# Shaping a nanobody against a rhodanese-like domain

An isoleucine on a strand of the target offered a distinctive hydrophobic foothold in a site otherwise rich in polar and charged residues. The target was a rhodanese-like domain-containing protein from Bacteroidota, and the binder was a 118-residue nanobody.

Target sequence: MDHCEIPRWQMIKSTLNNLSFDDFVKGCQSDSESVCLDVRTKEEYDGWHLPSAINLNYLSNTLADDLEKLSKNKTHYVYCRTSRRSLRICQLLKNMGFKKVFHLEDGVKDHIGG

Starting nanobody: QVQLVESGGGLVQAGGSLRLSCVVSGSISNYIRMGWYRQAPGKQRELVAAIQSNGIPAYVDSVKGRFTISKDNAKKTVYLQMNSLKPEDTADYFCNLVILRELLEKVWGQGTQVTVSS

The predicted pose of the binder on its target:
């Protein structure tokens, strides 16, 4: 008897507020009180990033400390290149008690460099 | 205690140019980025341009090719050169500084008005 399992990333994604690129960009660029997080590497960020974004590298040794500096009552928008790193950060922020967290579905890979 | 003071706003005809300046007082050695936002009457304050502490700029699509953000670290000043101005650019323009030390902090200036007449 074969068992069908839903991939773990699909389960995580289903619990998040996923936005299209246009809705994500509109939200973070028109809300000056929100925080837009680019969780890619510094090198990726320096090459191109959404103008409103700050970089908190997913792979950083200081990632947990940096996330603790964020205000849980502010809206956070989180993206990476393809969505895998950002999915995990969004789940972590949700578990930390952040009230409004938005995830960029499919990342920025199709939008880099215009 | 960081303070931001904008200047350079005014009235200009469509197609004209203005250069905004933002002078920073206090210590900024550990900031992440600076930027310019604008707020038109009845609208939300929206991003226009940002510049990383290492000098790399980024722009929203509506101003690309027309506006240039730059900085002078020695003078602790960020600039916004606005060319080919349109009536749609009419707004209060606010300087912004982002610091990540013990907390993520956004520091705002008081704004400078830009009015573009047709």

All structures and outcomes came from comparing computed interfaces, and none was measured. Numbering runs sequentially along each chain, without an antibody scheme. Each step made substitutions in the binder and was compared with the working design, the best one up to that point.

## 1. I32→E + N54→E + L104→S

I32 in CDR1 rested against target I54, and N54 in CDR2 grazed target K42 and D46. L104 in CDR3 nestled among target V35, I54 and L70, with a backbone hydrogen bond to K69. With these substitutions applied, predicted binding went down sharply.

No reliable pose emerged. Placing polar groups against the hydrophobic patch was a plausible cause.

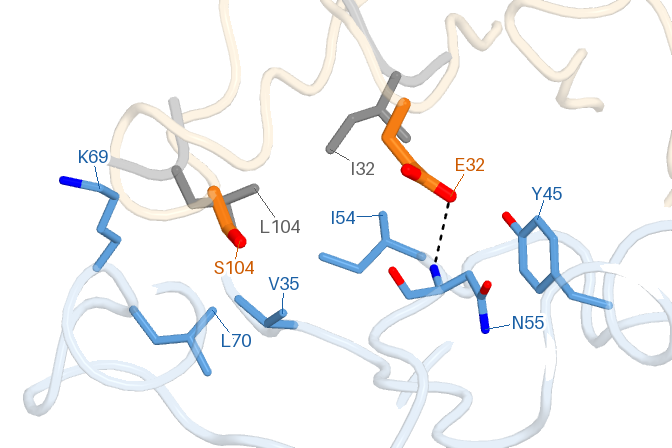
L104→S and I32→E near target V35, I54 and L70, with old side chains gray, new ones orange and target residues blue. Here and below, any dashes link polar atoms that lie close in one sampled model; the discussion ignores those that don't recur across predictions.

## 2. R33→A + Q52→T + E102→R

R33 in CDR1 hydrogen-bonded to the backbone of target S52. Q52 in CDR2 lay against target Y45 and hydrogen-bonded to K42, D46 and H49, while E102 in CDR3 brushed target K69. For this variant, predicted affinity declined steeply.

The binder could not be placed with confidence. Alanine and threonine may have been too short to preserve the hydrogen bonds.

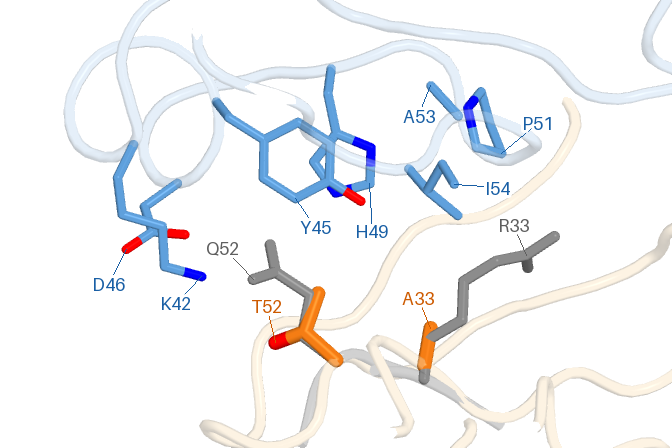
Q52→T and R33→A, overlaid on the working design's pose near target K42, Y45, D46 and H49.

## 3. N54→Y + L104→I

N54 sat at the fringe of target K42 and D46, and L104 covered the hydrophobic patch. The pair severely compromised modelled affinity.

Without a trustworthy pose, neither the tyrosine's bulk nor the isoleucine's different branching could be singled out.

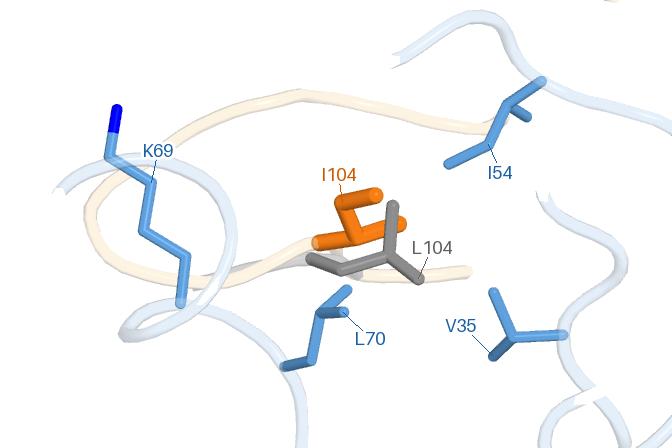
L104→I, overlaid on the working design's pose beside target V35, I54, K69 and L70.

## 4. I32→V + R33→E + K106→N

I32 and R33 contacted target I54 and S52, respectively, while K106 in CDR3 hydrogen-bonded to the target backbone at S32 and S34. The variant was predicted to bind far worse.

Its placement was uncertain. All three side chains became shorter and may have fallen out of reach of their partners.

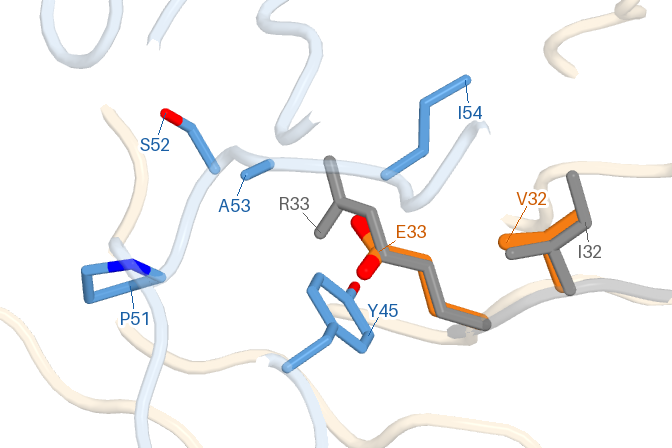
R33→E and I32→V, overlaid on the working design's pose near target S52 and I54.

## 5. N30→G + R33→I

In CDR1, N30 had no stable contact, and R33 leaned on target S52 and bonded to its backbone. Swapping in glycine and isoleucine left a stronger predicted binder, which became the working design.

G30 also made no stable contact, while I33 lightly touched target Y45, P51, A53 and I54. Binder Q52 lost its bond to target D46. A compact nonpolar residue may have suited this largely nonpolar spot, but the contacts did not clearly explain the gain.

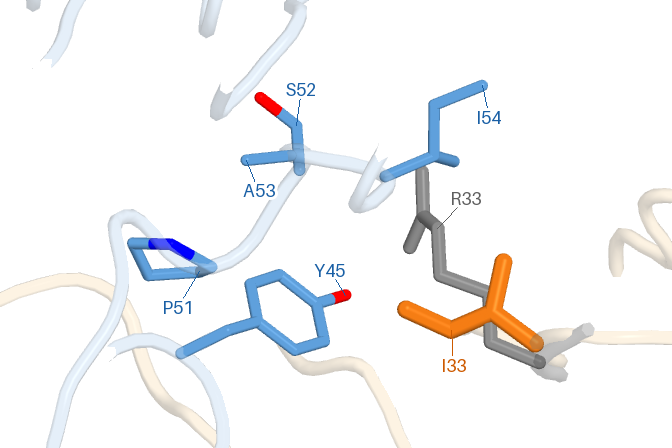
R33→I beside target Y45, P51, S52, A53 and I54.

## 6. I32→L + I99→R + L104→I

I32 touched target I54, I99 in CDR3 had no steady partner, and L104 met target V35, I54 and L70. Once these substitutions were made, computed binding went down.

L32 still touched target I54, and R99 found no partner. I104 kept the backbone bond but lost the hydrophobic packing, a likely cost. Binder R101 also lost its backbone bond to target K69, although binder Q52 and W108 gained bonds to target D46 and E33.

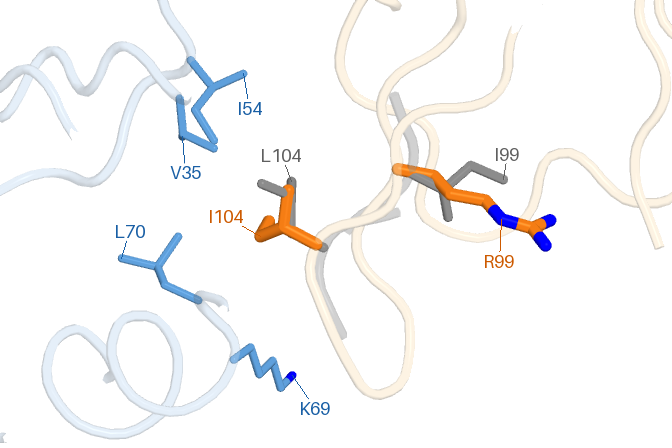
L104→I and I99→R, shown with target V35, I54, K69 and L70.

## 7. I33→F + R101→G + L104→I

I33 skimmed the surface around target P51, R101 in CDR3 made a backbone bond to target K69, and L104 filled the hydrophobic patch. The variant's predicted affinity declined.

F33 settled against target S52 and I54, but binder I32 lost its packing and G101 only grazed target K69. I104 packed against just target I54, suggesting that branching close to the backbone fitted the patch poorly.

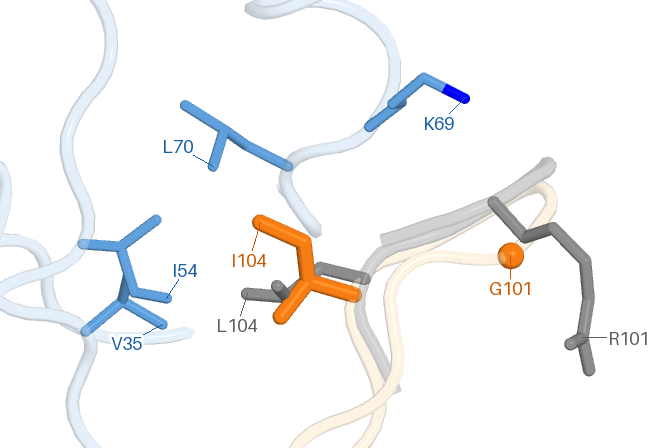
L104→I and R101→G near target V35, I54, K69 and L70.

## 8. I33→Y + Q52→L + E102→K

I33 lay loosely by target P51, Q52 hydrogen-bonded to target K42 and H49, and E102 brushed target K69. These substitutions greatly compromised predicted affinity.

No dependable pose was found. Leucine cannot form glutamine's side-chain hydrogen bonds, which offered one possible explanation.

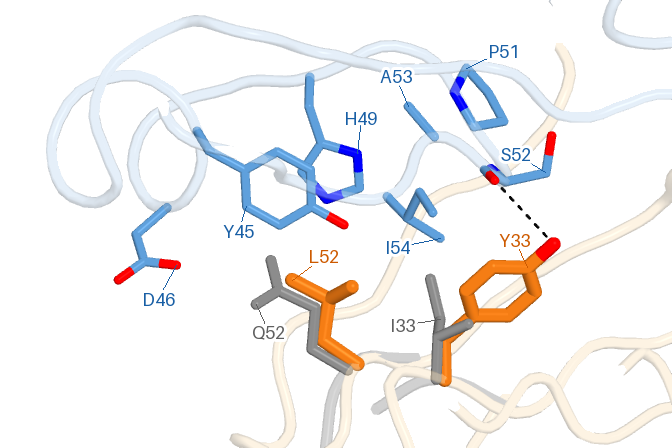
Q52→L and I33→Y near target Y45, D46, H49 and P51.

## 9. I32→L + R101→Q + L103→A

I32 rested on target I54. In CDR3, R101 made its backbone bond to target K69, and L103 lay against that same lysine. This variant was predicted to bind better and became the working design.

L32 and Q101 preserved the earlier contacts, A103 scarcely reached target K69, and binder L100 gained packing against target D66. Removing a positive charge near the lysine, or letting the loop resettle, may have helped, though no substitution was tested alone.

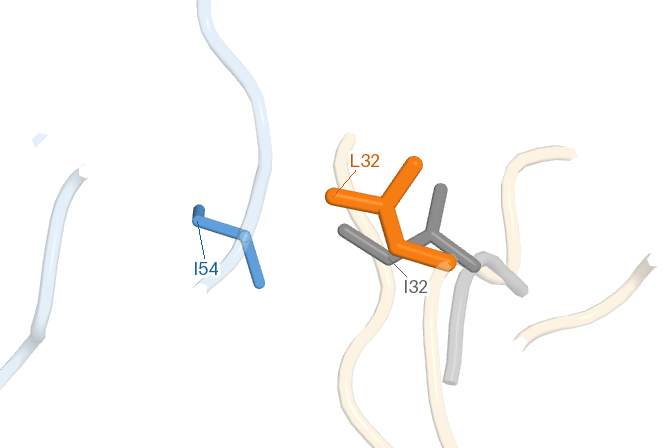
I32→L beside target I54.

## 10. A58→P + Y59→N

In CDR2, A58 sat against target P51, which Y59 touched lightly. Swapping in proline and asparagine left a weaker predicted binder.

Neither new residue held a steady contact. Binder V60 also lost its packing against target Q29, as did L104 against target I54. Proline restricts the backbone and may have shifted the binder's seating.

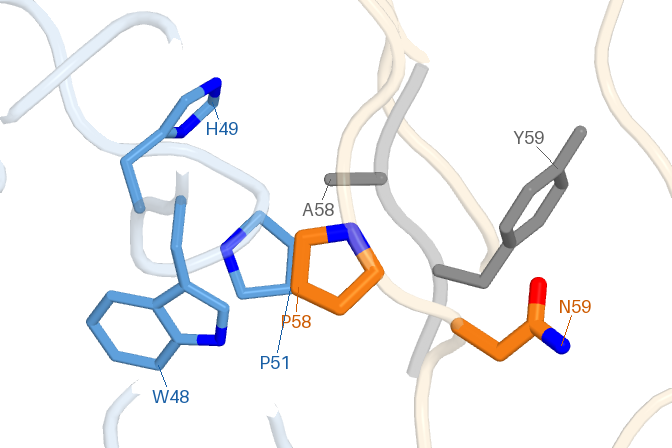
A58→P and Y59→N near target W48, H49 and P51.

## 11. I33→R + A58→I + L100→I

I33 grazed target P51 and its neighbours, A58 packed against that proline, and L100 in CDR3 spanned target D66 and K69. With all three replaced, expected binding fell a long way.

The pose was unresolved. Arginine at 33 had been compatible with the starting pose, so crowding at 58 or altered branching at 100 may have contributed.

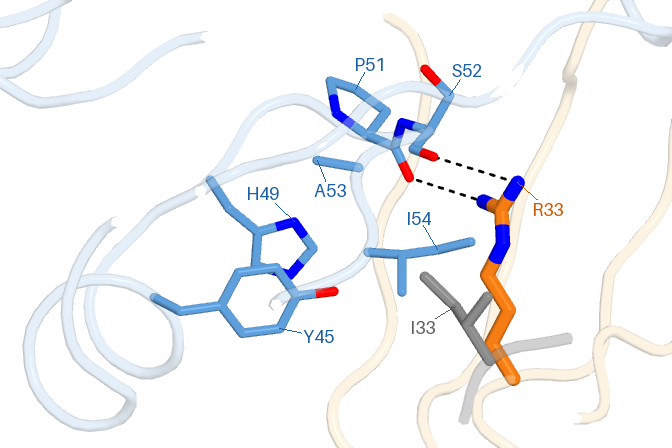
I33→R among target Y45, H49, P51, S52 and I54.

## 12. I33→E + E102→W + K106→P

I33 made light contacts around target P51, E102 skimmed target K69, and K106 held the target backbone at S32 and S34. For this variant, modelled affinity declined sharply.

The binder adopted a different pose. E33 formed salt bridges with target R8 and R88 and a hydrogen bond to Q91, P106 met target E5, and W102 had no stable partner. These contacts probably reflected loss of the original fit, so new salt bridges alone were no sign of progress.

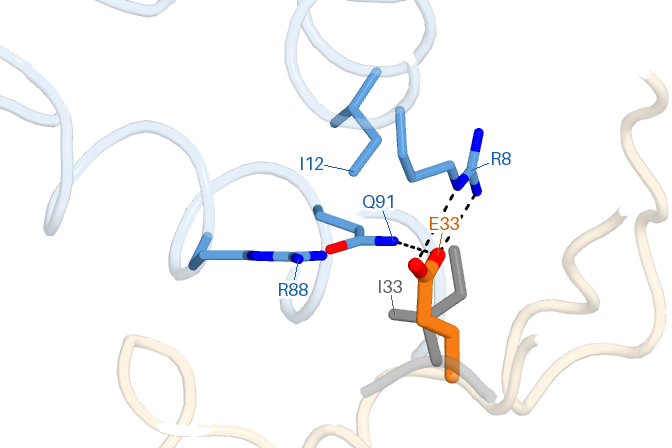
I33→E, with the two binders superimposed near target R8, I12, R88 and Q91.

## 13. Q52→N + N54→S + Y59→F

Q52 lay on target Y45 and bonded to K42 and H49. N54 only grazed target K42 and D46, as Y59 did target P51. These CDR2 substitutions boosted predicted affinity and were carried into the working design.

N52 stayed on target Y45 and hydrogen-bonded to D46 and H49, while S54 bonded to target K42 and D46. F59 remained peripheral, and binder V98 gained packing against target I54. The two shorter polar side chains seemed to share the polar cluster more effectively.

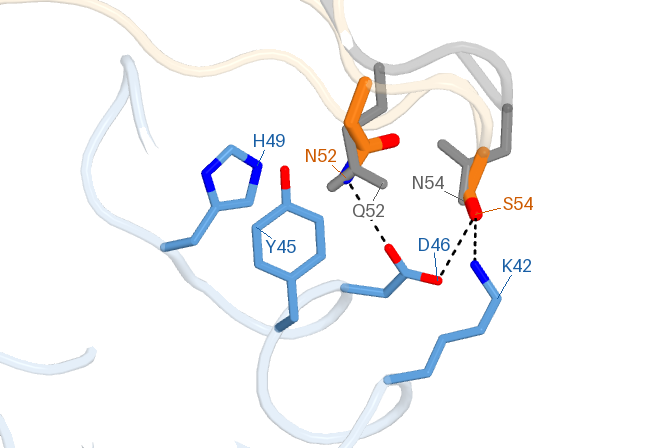
Q52→N and N54→S beside target K42, Y45, D46 and H49.

## 14. N52→D + L104→I

N52 bonded to target D46 and H49, and L104 occupied the hydrophobic patch. The variant was computed to bind much worse.

D52 retained the histidine bond but brought a negative charge close to target D46, and binder S54 lost its bond to that aspartate. I104 no longer packed against target V35 or L70, and binder L100 and Q101 lost contacts too. Charge repulsion and poorer packing probably both mattered.

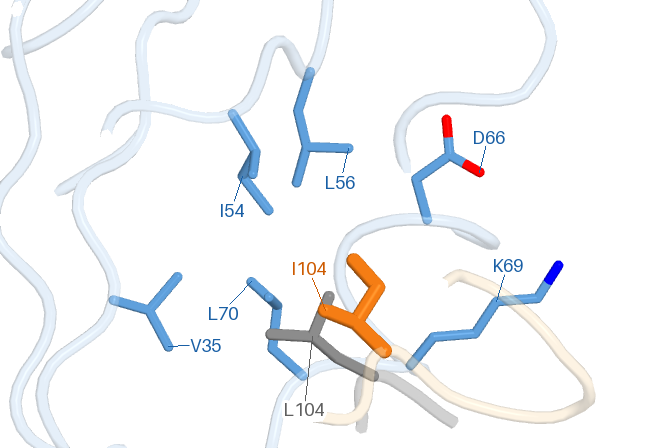
L104→I among target V35, I54, L56, K69 and L70.

## 15. L100→Y + K106→S

L100 lay across target D66 and K69, while K106 bonded to the backbone of target S32 and S34. Swapping in this pair left a far weaker predicted binder.

Y100 kept the packing and added hydrogen bonds to target D66. However, S106 made no steady contact, and binder V98 came away from target I54. Losing the lysine's reach may have outweighed anything the tyrosine supplied.

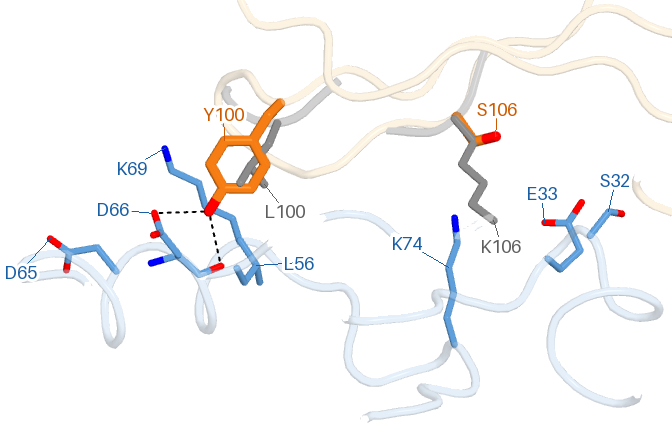
L100→Y and K106→S near target S32, E33, D66 and K69.

## 16. S54→V + L100→E + A103→S

S54 hydrogen-bonded to target K42 and D46, L100 rested on target D66 and K69, and A103 brushed the latter. When these substitutions were applied, predicted binding dropped steeply.

V54 lacked the hydroxyl for those bonds, and binder N52 also lost its bond to target D46. E100 formed a salt bridge with target K69 but sat near the like charge of D66, while S103 stayed marginal. The broken polar network and the repulsion were both plausible costs.

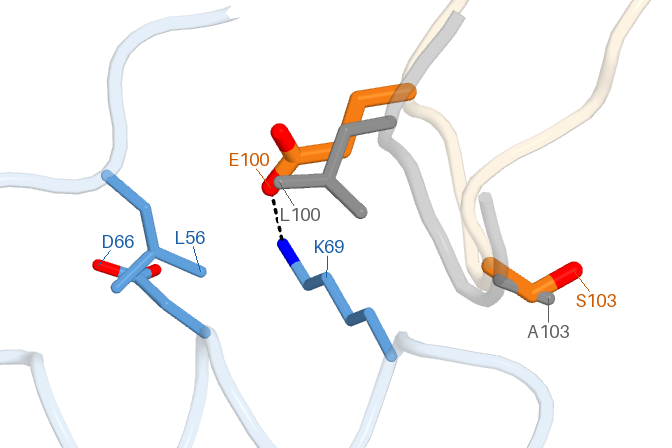
L100→E and A103→S beside target L56, D66 and K69.

## 17. L32→F + E102→K + L104→D

L32 and L104 both touched target I54, with L104 also covering V35 and L70, while E102 grazed target K69. Computed affinity for the variant declined greatly.

No credible pose remained. Burying aspartate in a hydrophobic patch is costly and probably contributed, though the other substitutions could not be cleared.

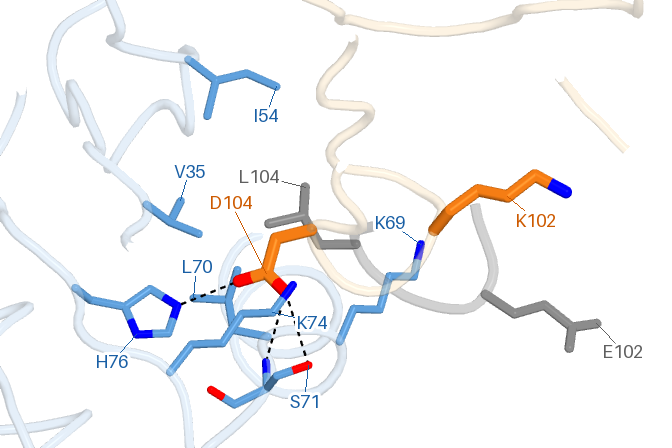
L104→D and E102→K near target V35, I54, K69 and L70.

## 18. L100→R + A103→E + L104→W

L100 contacted target D66 and K69, A103 skimmed K69, and L104 sat among target V35, I54 and L70. The combination heavily compromised predicted affinity.

R100 made a salt bridge with target D66, and E103 stayed peripheral. W104 spread across target I54, L56, D66, K69 and L70 but left V35, while binder V98 and Q101 lost contacts. The many new contacts did not explain the result, although the added bulk may have distorted CDR3.

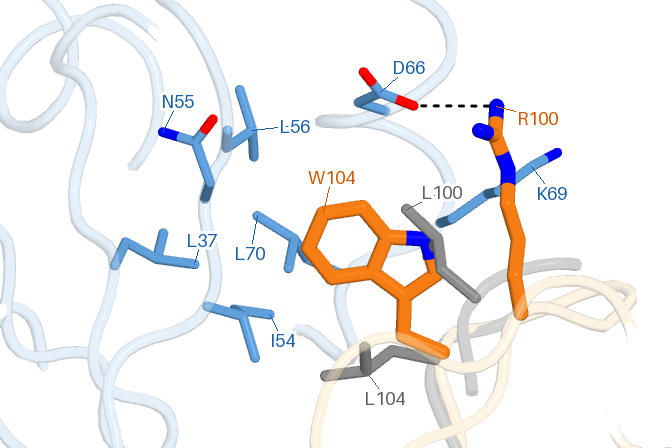
L104→W and L100→R among target I54, L56, D66, K69 and L70.

## 19. F59→L + L100→T + L104→T

F59 lightly touched target P51, L100 lay on target D66 and K69, and L104 covered the hydrophobic patch. This variant was expected to bind far worse.

L59 still grazed the proline. T100 hardly reached target K69, and T104 kept its backbone bond but packed only against target L70. Threonine was probably too small and polar to replace these leucines.

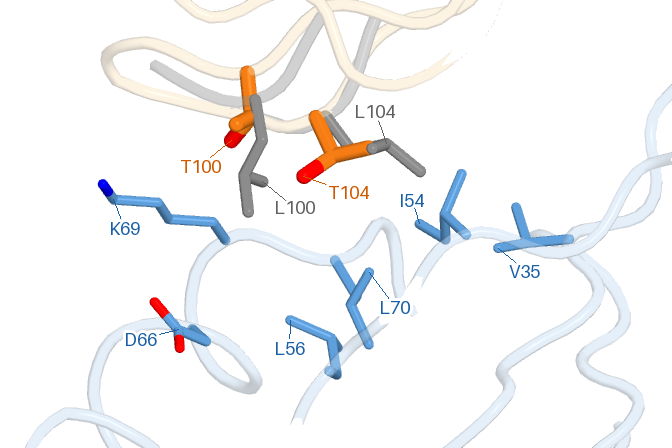
L104→T and L100→T near target V35, I54, D66, K69 and L70.

## What the target wanted from a binder

The best design was the one from step 13, with a confidently modelled interface and far better predicted binding than the start. It carried N30→G + I32→L + R33→I + Q52→N + N54→S + Y59→F + R101→Q + L103→A.

Final nanobody: QVQLVESGGGLVQAGGSLRLSCVVSGSISGYLIMGWYRQAPGKQRELVAAINSSGIPAFVDSVKGRFTISKDNAKKTVYLQMNSLKPEDTADYFCNLVILQEALEKVWGQGTQVTVSS

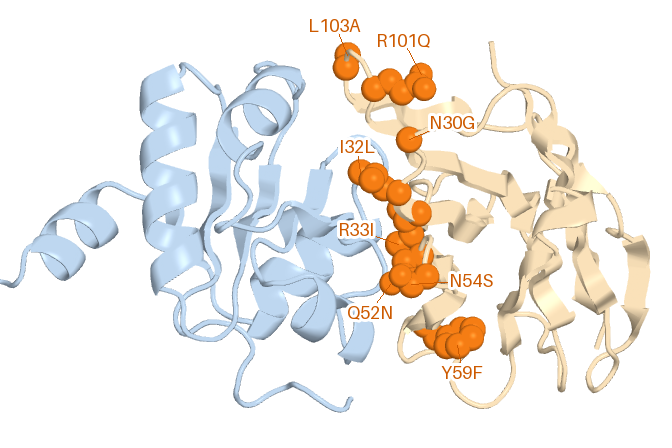
The final complex, with the target pale blue, the binder pale orange and side chains that differ from the start as orange spheres.

The predictions favored aliphatic side chains around target I54, supplied by binder L32, V98 and L104, with L104 also reaching target V35 and L70. Binder L100 lay across target D66 and K69, while Q101 and L104 held K69 through backbone bonds. Nearby, the best designs had a nonpolar isoleucine at binder position 33.

At the target's K42, D46 and H49 cluster, the predictions favored short, neutral hydrogen-bonding residues, binder N52 and S54. They also favored keeping the long K106 to reach the target backbone at S32 and S34, and the small A58 against target P51. Framework residues Y37, R45, L47, V60, K64 and W108 made contacts but were never varied.

The predictions disfavored acidic residues near target D46 or D66, loss of the hydrogen-bonding groups at binder positions 52, 54 and 106, and replacement of A58, L100 or L104, even by isoleucine. Because substitutions always came in groups, these preferences were inferences, and the most often repeated was to keep leucine at 104.